Researcher: What is the target, and where does the binder sit on it?

Modeller: It is aspartate 1-decarboxylase, the enzyme that makes β-alanine from aspartate. The site is a largely polar surface of loops and short stretches of strand. The structures and binding effects we discuss all come from computation, and none is measured.

Researcher: The target sequence is: MRKVVAAKLHGINVTDSDLNYHGSITLDPDHCSEAGILPLEFVEIWNKASGARISTYVIYGERGSRCCVLNGAAARSCQVGDALIICSSAYVEEKQIAEIKPRVLTFNQDNSVRERMFYDAGIKGDGTMTFAVREGTPSSNAQNTLRTGPITESSYGLD

The starting design, a 92-residue minibinder, is: SIRRRIRRLKREIKRLQRELEEKREARRQAAIAAGDEELVAAMAAAFGDDGDNTYGNGAGPKNPNINYRSKEQQEIFRRIFRLMRRLHRLEQ

Here is the predicted structure of the unmutated complex.
């Protein structure tokens, strides 16, 4: 299994922080759906302003709010107005890398989506790897198909 | 009218954006005058170029206690965000 980027939110602005809530990041379900980020999924967060690197899980805020809220201890490392880079991950076999097509969203200051891109990794018939950054949304839902299989070393039964 | 309300919101957002920039610059200048090199560096890192630090730019924590944004700046940002959301709703 290889850990690869599955989605990226680049430059989303922190809209609030809540030290007294459980450690998590609250995101707008519309942004999550557009990027292919699932609720409860762990994400890695880089805050260029504070220098913080945080790993926490996603919960949903109000749909359409464009929220980005750092909860719990993460709130100590992020100030309202900071821009974040948020990456989700998938675990795939090497042959599945071409199916991921990670969606990348960039954001305006009001957290509307500015650019929609995706990473287009490919495998030719001779096994040669290719890579391009493309505008728009991938035409297939390969990410949804691949979500059936990531095997982690900590796959505990969470029914 | 709706068009008049949209123009008013756009003007207020721009006014607040200018106020935020002015306060950020004033704080930077005050830090320079005070010789607060740590704060000046923290502000430069926080407000500088938009390079992608996701993959190993070495941007680990510097000094986590430095408040490179004042409480006033954070409140201005909250106000701008609320107005931008209101403007978006009116334009739909």
């Amino acid at each position: 299994m290889r850990k690869v980027v599955a989605a990226k939110l680049h430059g989303i602005n922190v809209t609030d922080s809540d030290l007294n809530y459980h450690g998590s990041i609250t995101l707008d379900p519309d942004h999550c759906s557009e990027a292919g980020i699932l609720p409860l999924e762990f994400v890695e967060i880089w805050n260029k302003a504070s220098g913080a690197r945080i790993s926490t899980y996603v919960i949903y805020g109000e749909r359409g709010s464009r929220c980005c809220v750092l909860n719990g201890a993460a709130a100590r490392s992020c100030q309202v107005g900071d821009a974040l880079i948020i990456c989700s991950s998938a675990y795939v076999e090497e042959k599945q890398i071409a199916e991921i097509k990670p969606r990348v969203l960039t954001f305006n200051q009001d957290n509307s989506v500015r650019e929609r891109m995706f990473y287009d990794a490919g495998i030719k018939g001779d096994g040669t790897m290719t890579f391009a950054v493309r505008e728009g949304t991938p035409s297939s839902n390969a990410q949804n198909t691949l979500r059936t299989g990531p095997i982690t070393e900590s796959s505990y039964g969470l029914d | 009218s709706i068009r008049r309300r949209i123009r008013r919101l756009k003007r207020e957002i721009k006014r607040l954006q200018r106020e935020l920039e002015e306060k950020r610059e004033a704080r930077r200048q005050a830090a320079i005058a005070a010789g607060d090199e740590e704060l000046v560096a923290a502000m430069a890192a926080a407000f500088g170029d938009d390079g992608d630090n996701t993959y190993g730019n070495g941007a680990g924590p510097k000094n986590p206690n430095i408040n490179y944004r004042s409480k006033e700046q954070q409140e201005i940002f909250r106000r701008i965000f609320r107005l931008m959301r209101r403007l978006h709703r009116l334009e739909q």

The first step is Y68L/Q74N, in the binder's long loop and third helix respectively. What happens?

Modeller: Predicted affinity is lower, so the starting design remains the baseline, the best so far. Binder Y68 lies against target A49, S50, Q79 and D82 and hydrogen-bonds to D82, while binder Q74 touches target V80. Leucine lacks the ring and hydroxyl, and asparagine has a shorter reach. The variant cannot be placed reliably on the target, and either substitution could be responsible.

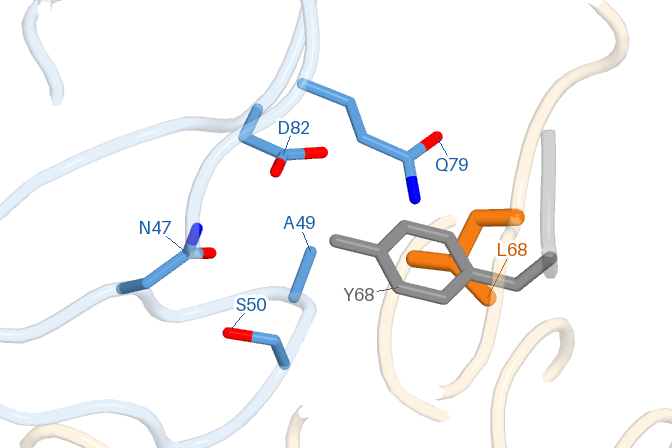
Y68L beside target A49, S50, Q79 and D82, with the old side chain gray, the new one orange and target residues blue. The close-ups each come from a single predicted structure, whose polar contacts are dashed; the discussion ignores those that don't recur across predictions.

Researcher: What about H88E, near the end of the third helix?

Modeller: Predicted affinity is about the same, and the baseline stands. The histidine rests on target R66 and hydrogen-bonds to it. Glutamate forms a salt bridge with that arginine, but also sits near the negative charge of target D110. Elsewhere, binder Q74 gains a hydrogen bond to the backbone of target V80, and binder R85 comes close to the like-charged target R66. The gains and repulsions may cancel.

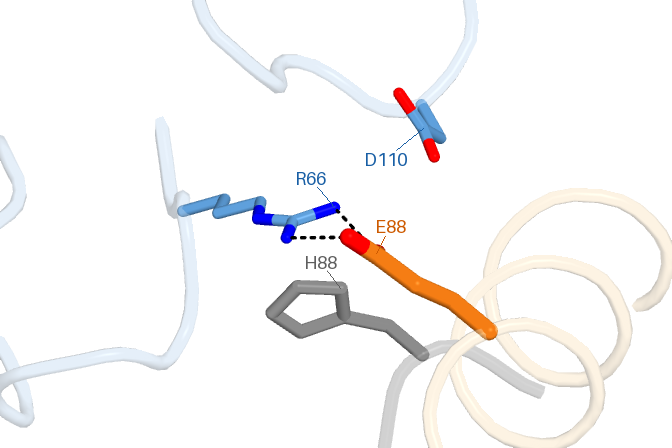
H88E with target R66 and D110.

Researcher: How does A46V, in the second helix, fare?

Modeller: It gives higher predicted affinity and becomes the baseline. Both side chains touch target A49, but valine's two extra carbons plausibly cover that small nonpolar residue better. The gain comes even though binder N67 loses its hydrogen bond to target Q79.

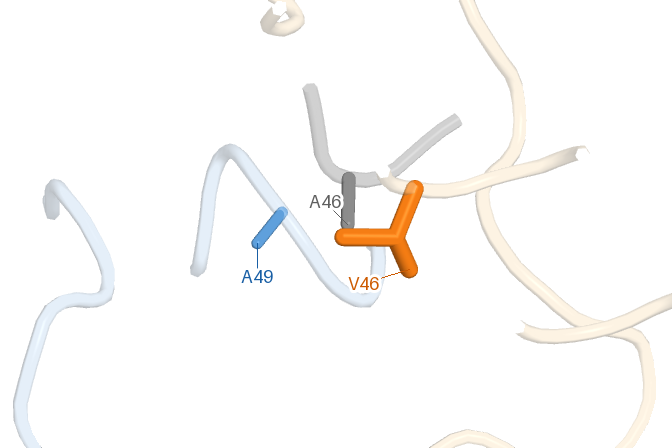
A46V with target A49.

Researcher: And R69H/H88S, one in the long loop and one in the third helix?

Modeller: Predicted affinity is far lower, and neither is kept. Binder R69 forms a salt bridge with target D82, lies against Q79 and G81, and hydrogen-bonds to the backbone of V80 and G81. Its own backbone bonds to target Q79. Histidine is shorter and mostly uncharged, so it is unlikely to reproduce that network. Serine at 88 probably falls short of target R66 too. No dependable binding arrangement emerges, and the two effects cannot be separated.

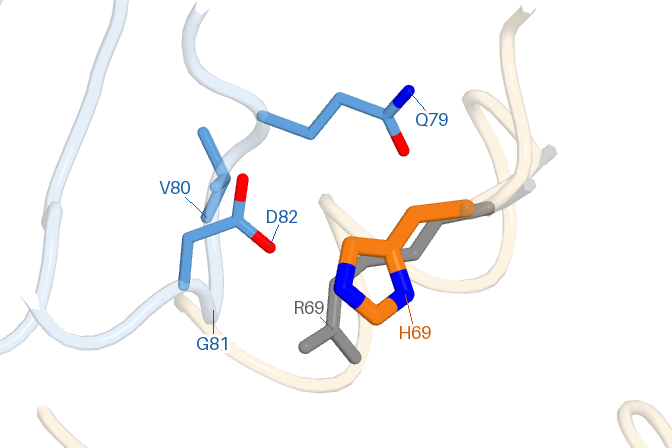
R69H laid onto the earlier design's pose, with target Q79, V80, G81 and D82.

Researcher: What does R78V/F81S do, with both in the third helix?

Modeller: This pair has much lower predicted affinity and is dropped. Binder R78 pairs with target D16 and leans on V80, while binder F81 spreads over target T15, R66, D110 and N111. Valine cannot form a salt bridge, and serine offers little surface to bury. Either loss could explain why the modelled complex becomes uncertain.

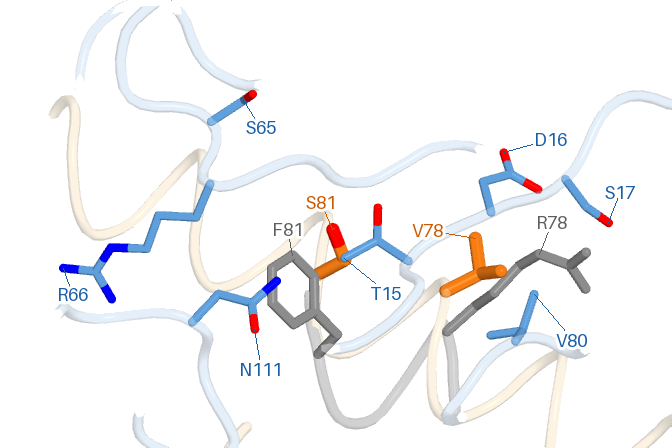
R78V and F81S with target T15, D16, R66, V80 and N111.

Researcher: Take A59K/R85F, in the long loop and the third helix.

Modeller: Predicted affinity is higher, and both join the baseline. Binder A59 only grazes target S50 and G51, and lysine there has no lasting contact. At 85, phenylalanine sits on target S65 as arginine did. Binder F81 also shifts, meeting target N13 and leaving D110 and N111. A neutral ring may suit position 85 because it covers the loop without putting positive charge near target R66, but the gain belongs to the pair.

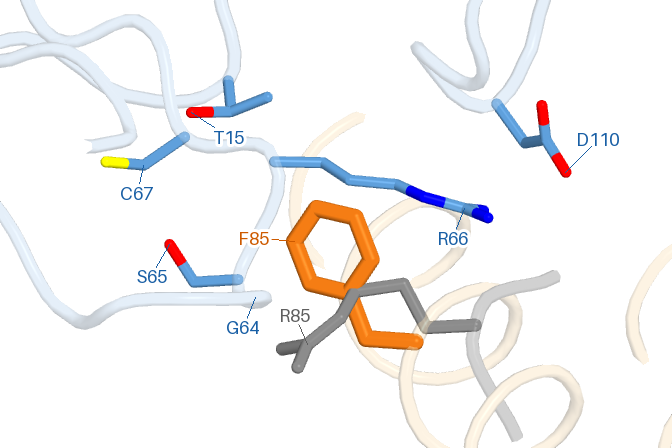
R85F with target G64, S65 and R66.

Researcher: What comes of R79Q/M84W, both in the third helix?

Modeller: Together they give higher predicted affinity, so both are carried forward. Binder position 79 makes no consistent target contact with either side chain. Methionine at 84 touches target D110, whereas tryptophan reaches both Q109 and D110. A broad ring can lie against the carbon portions of polar residues, which makes it the likelier contributor, though removing the charge at 79 could also matter.

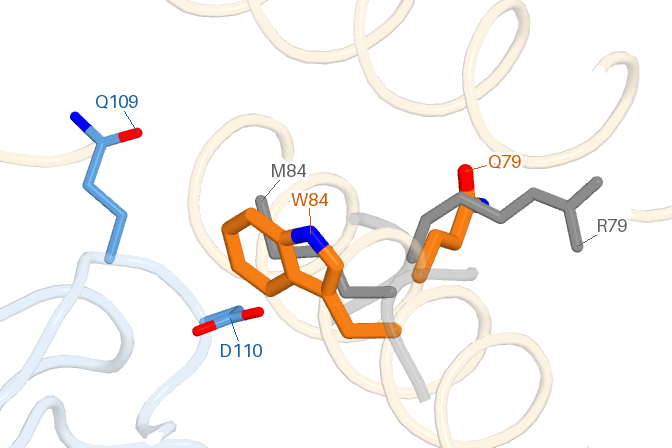
M84W and R79Q with target Q109 and D110.

Researcher: Back in the long loop, what about R69K alone?

Modeller: With lysine, predicted affinity is lower, so arginine stays. The salt bridge to target D82 and the hydrogen bonds to Q79, V80 and G81 survive. What disappears is the packing against target G81, along with binder F85's contact with target E62. Glycine leaves its backbone exposed, and arginine's flat guanidinium group probably covers it better than lysine's small tip. Charge alone seems insufficient here.

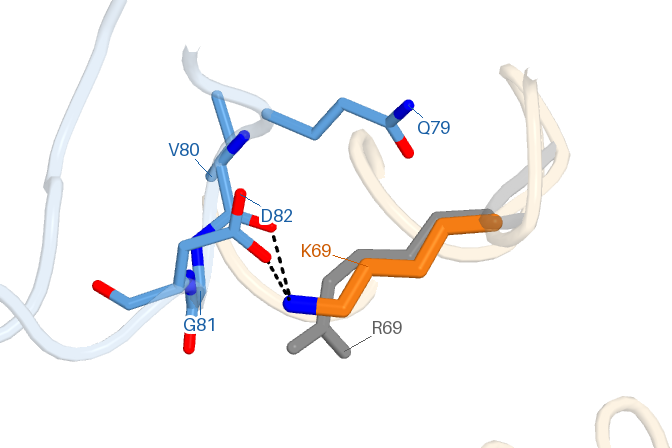
R69K with target Q79, V80, G81 and D82.

Researcher: And Y68Q, next door?

Modeller: Predicted affinity is far lower, and the baseline keeps tyrosine. The variant has no trustworthy placement on the target. Glutamine could in principle hydrogen-bond to target D82, but it lacks the rigid ring that spans A49, S50 and Q79. Taken with the earlier leucine variant, which also carried Q74N, this suggests that the position needs ring and hydroxyl together.

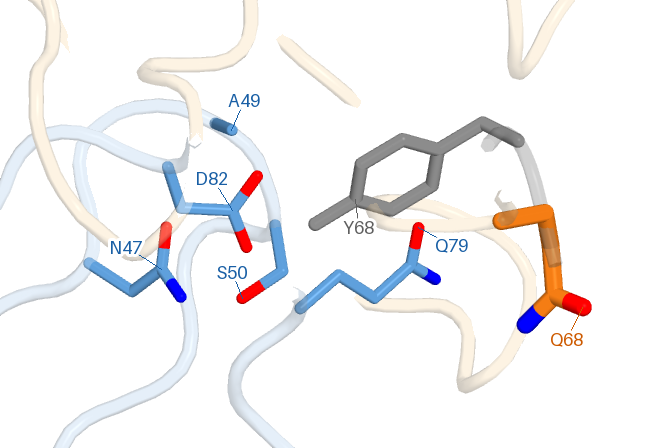
Y68Q laid onto the earlier design's pose, with target A49, S50, Q79 and D82.

Researcher: What is the effect of Y55W, earlier in that loop?

Modeller: It leaves predicted affinity much lower and is discarded. Binder Y55 has no persistent contact with the target, yet with tryptophan the binder's position becomes unclear. The contacts do not explain this. The larger ring might crowd its surroundings or change the loop's shape.

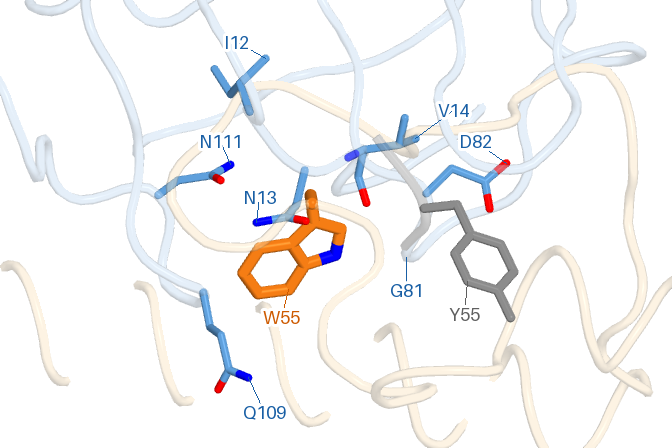
Y55W laid onto the earlier design's pose, with target N13, V14, G81 and D82.

Researcher: How about F77L, in the third helix?

Modeller: Predicted affinity is higher, making this the new baseline. Phenylalanine touches target V80 and G81, and leucine touches only V80. Binder F81 now reaches V80 as well, while binder R69 stops packing against target Q79. The smaller side chain may let the helix settle more closely around this exposed valine, so a residue can help while touching less itself.

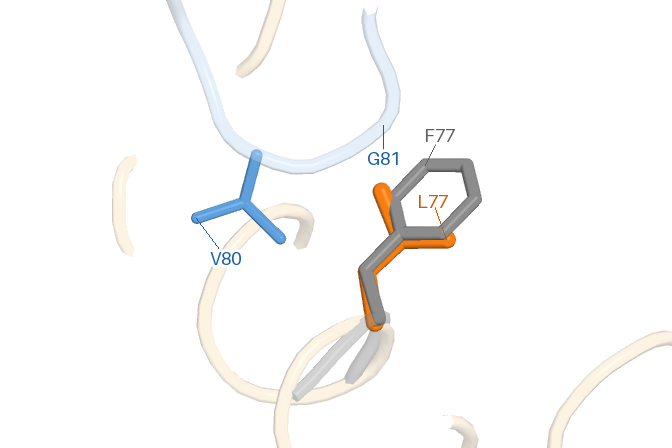
F77L with target V80 and G81.

Researcher: What does N67Q do in the long loop?

Modeller: Predicted affinity is essentially unchanged, and asparagine stays. Both amides merely brush target Q79, so the extra carbon apparently brings nothing useful within reach.

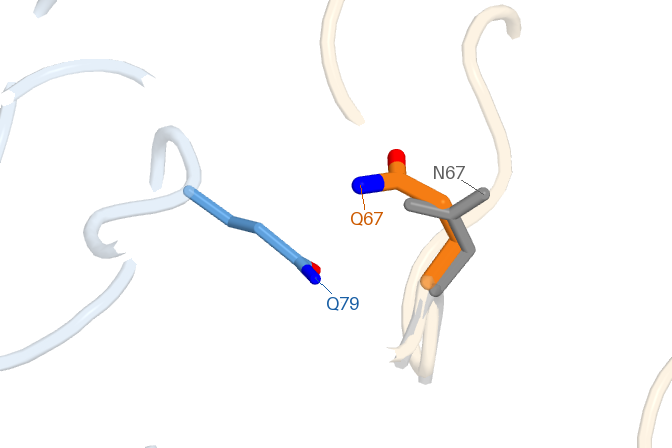
N67Q with target Q79.

Researcher: And V46A, restoring the original residue in the second helix?

Modeller: The reversal has lower predicted affinity, so valine is retained. Alanine still touches target A49, but binder Q74 loses its hydrogen bond to the backbone of target V80. Valine is thus favored in two different backgrounds, perhaps because its extra bulk helps seat the binder.

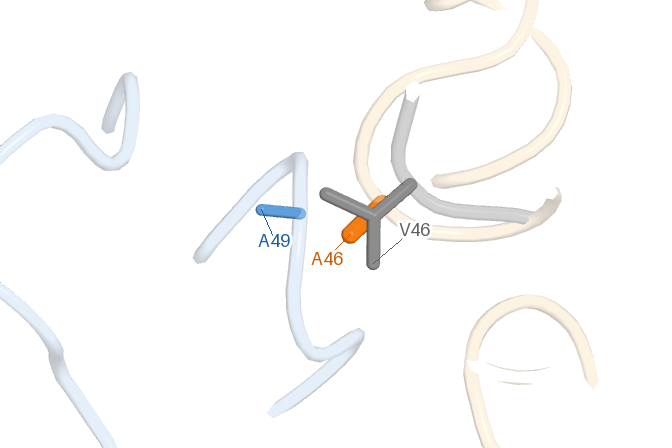
V46A with target A49.

Researcher: What happens with Y55H in the long loop?

Modeller: There is no clear change in predicted affinity, and the baseline holds. Neither ring stays in contact with the target. Since histidine is tolerated and tryptophan is not, this position may have a size limit, with no particular need for tyrosine's hydroxyl.

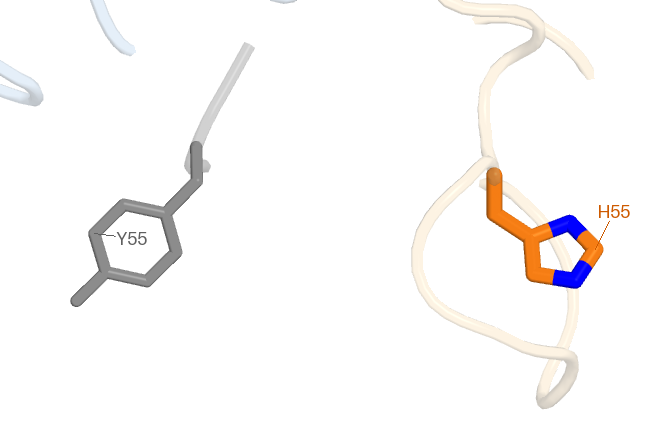
Y55H, with the old binder laid onto the new pose and no target residue close enough to draw.

Researcher: And Y55D/R69M, both in that loop?

Modeller: Here predicted affinity is far lower, and neither is adopted. No convincing complex emerges. Methionine is long, but it cannot replace arginine's salt bridge to target D82 or its side-chain hydrogen bonds to the backbone of V80 and G81. That fits the other results at 69. However, position 55 can matter without touching the target, so the aspartate may share the blame.

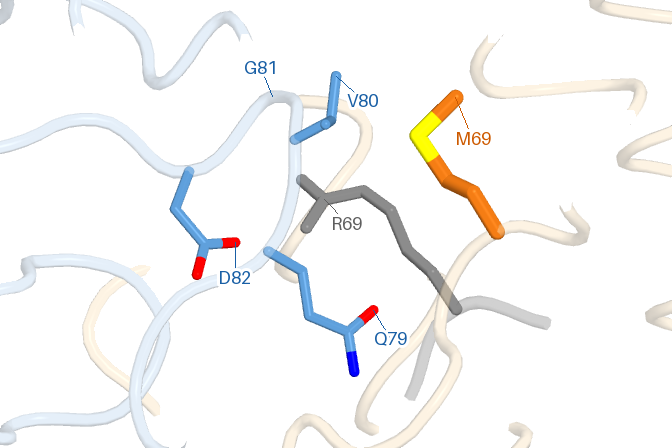
R69M with target Q79, V80, G81 and D82.

Researcher: Which design is best overall?

Modeller: The one carrying A46V/A59K/F77L/R79Q/M84W/R85F. Its predicted affinity is far higher than the starting design's, and its interface is modelled with confidence.

Its sequence is: SIRRRIRRLKREIKRLQRELEEKREARRQAAIAAGDEELVAAMAAVFGDDGDNTYGNGKGPKNPNINYRSKEQQEILRQIFRLWFRLHRLEQ

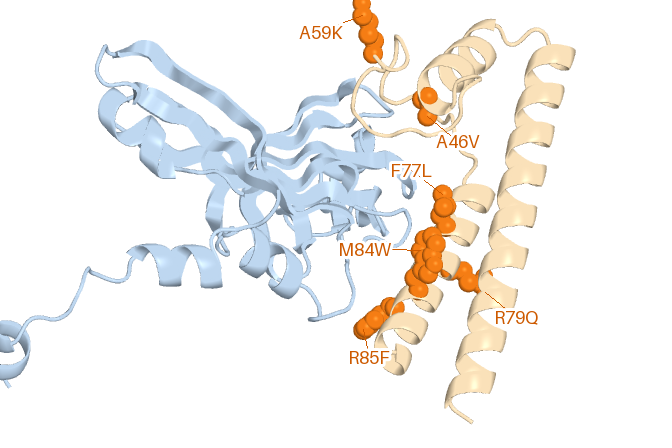
The whole final complex, with the target pale blue, the binder pale orange and side chains that differ from the start as orange spheres.

Researcher: So what does this target want from a binder?

Modeller: The predictions favor a loop that grips the target from Q79 to D82. Binder Y68 supplies a ring over target A49 and S50 and a hydroxyl for D82. Binder R69 supplies a flat, charged group that pairs with D82 and bonds to the neighboring backbone. At binder position 46, valine is preferred to alanine against target A49.

Along the third helix, they favor surrounding target V80 with binder Q74, L77, R78 and F81, with R78 also pairing with target D16. Further along, binder W84 covers target Q109 and D110, and F85 covers target E62, G64 and S65. Among these helix positions, only leucine at 77 has a benefit shown on its own; the others change only in pairs. Binder 88 can meet target R66 with either histidine or glutamate.

The predictions argue against giving up the ring at binder 68, replacing arginine at 69 even with lysine, shrinking 78 and 81 together, or putting tryptophan at 55.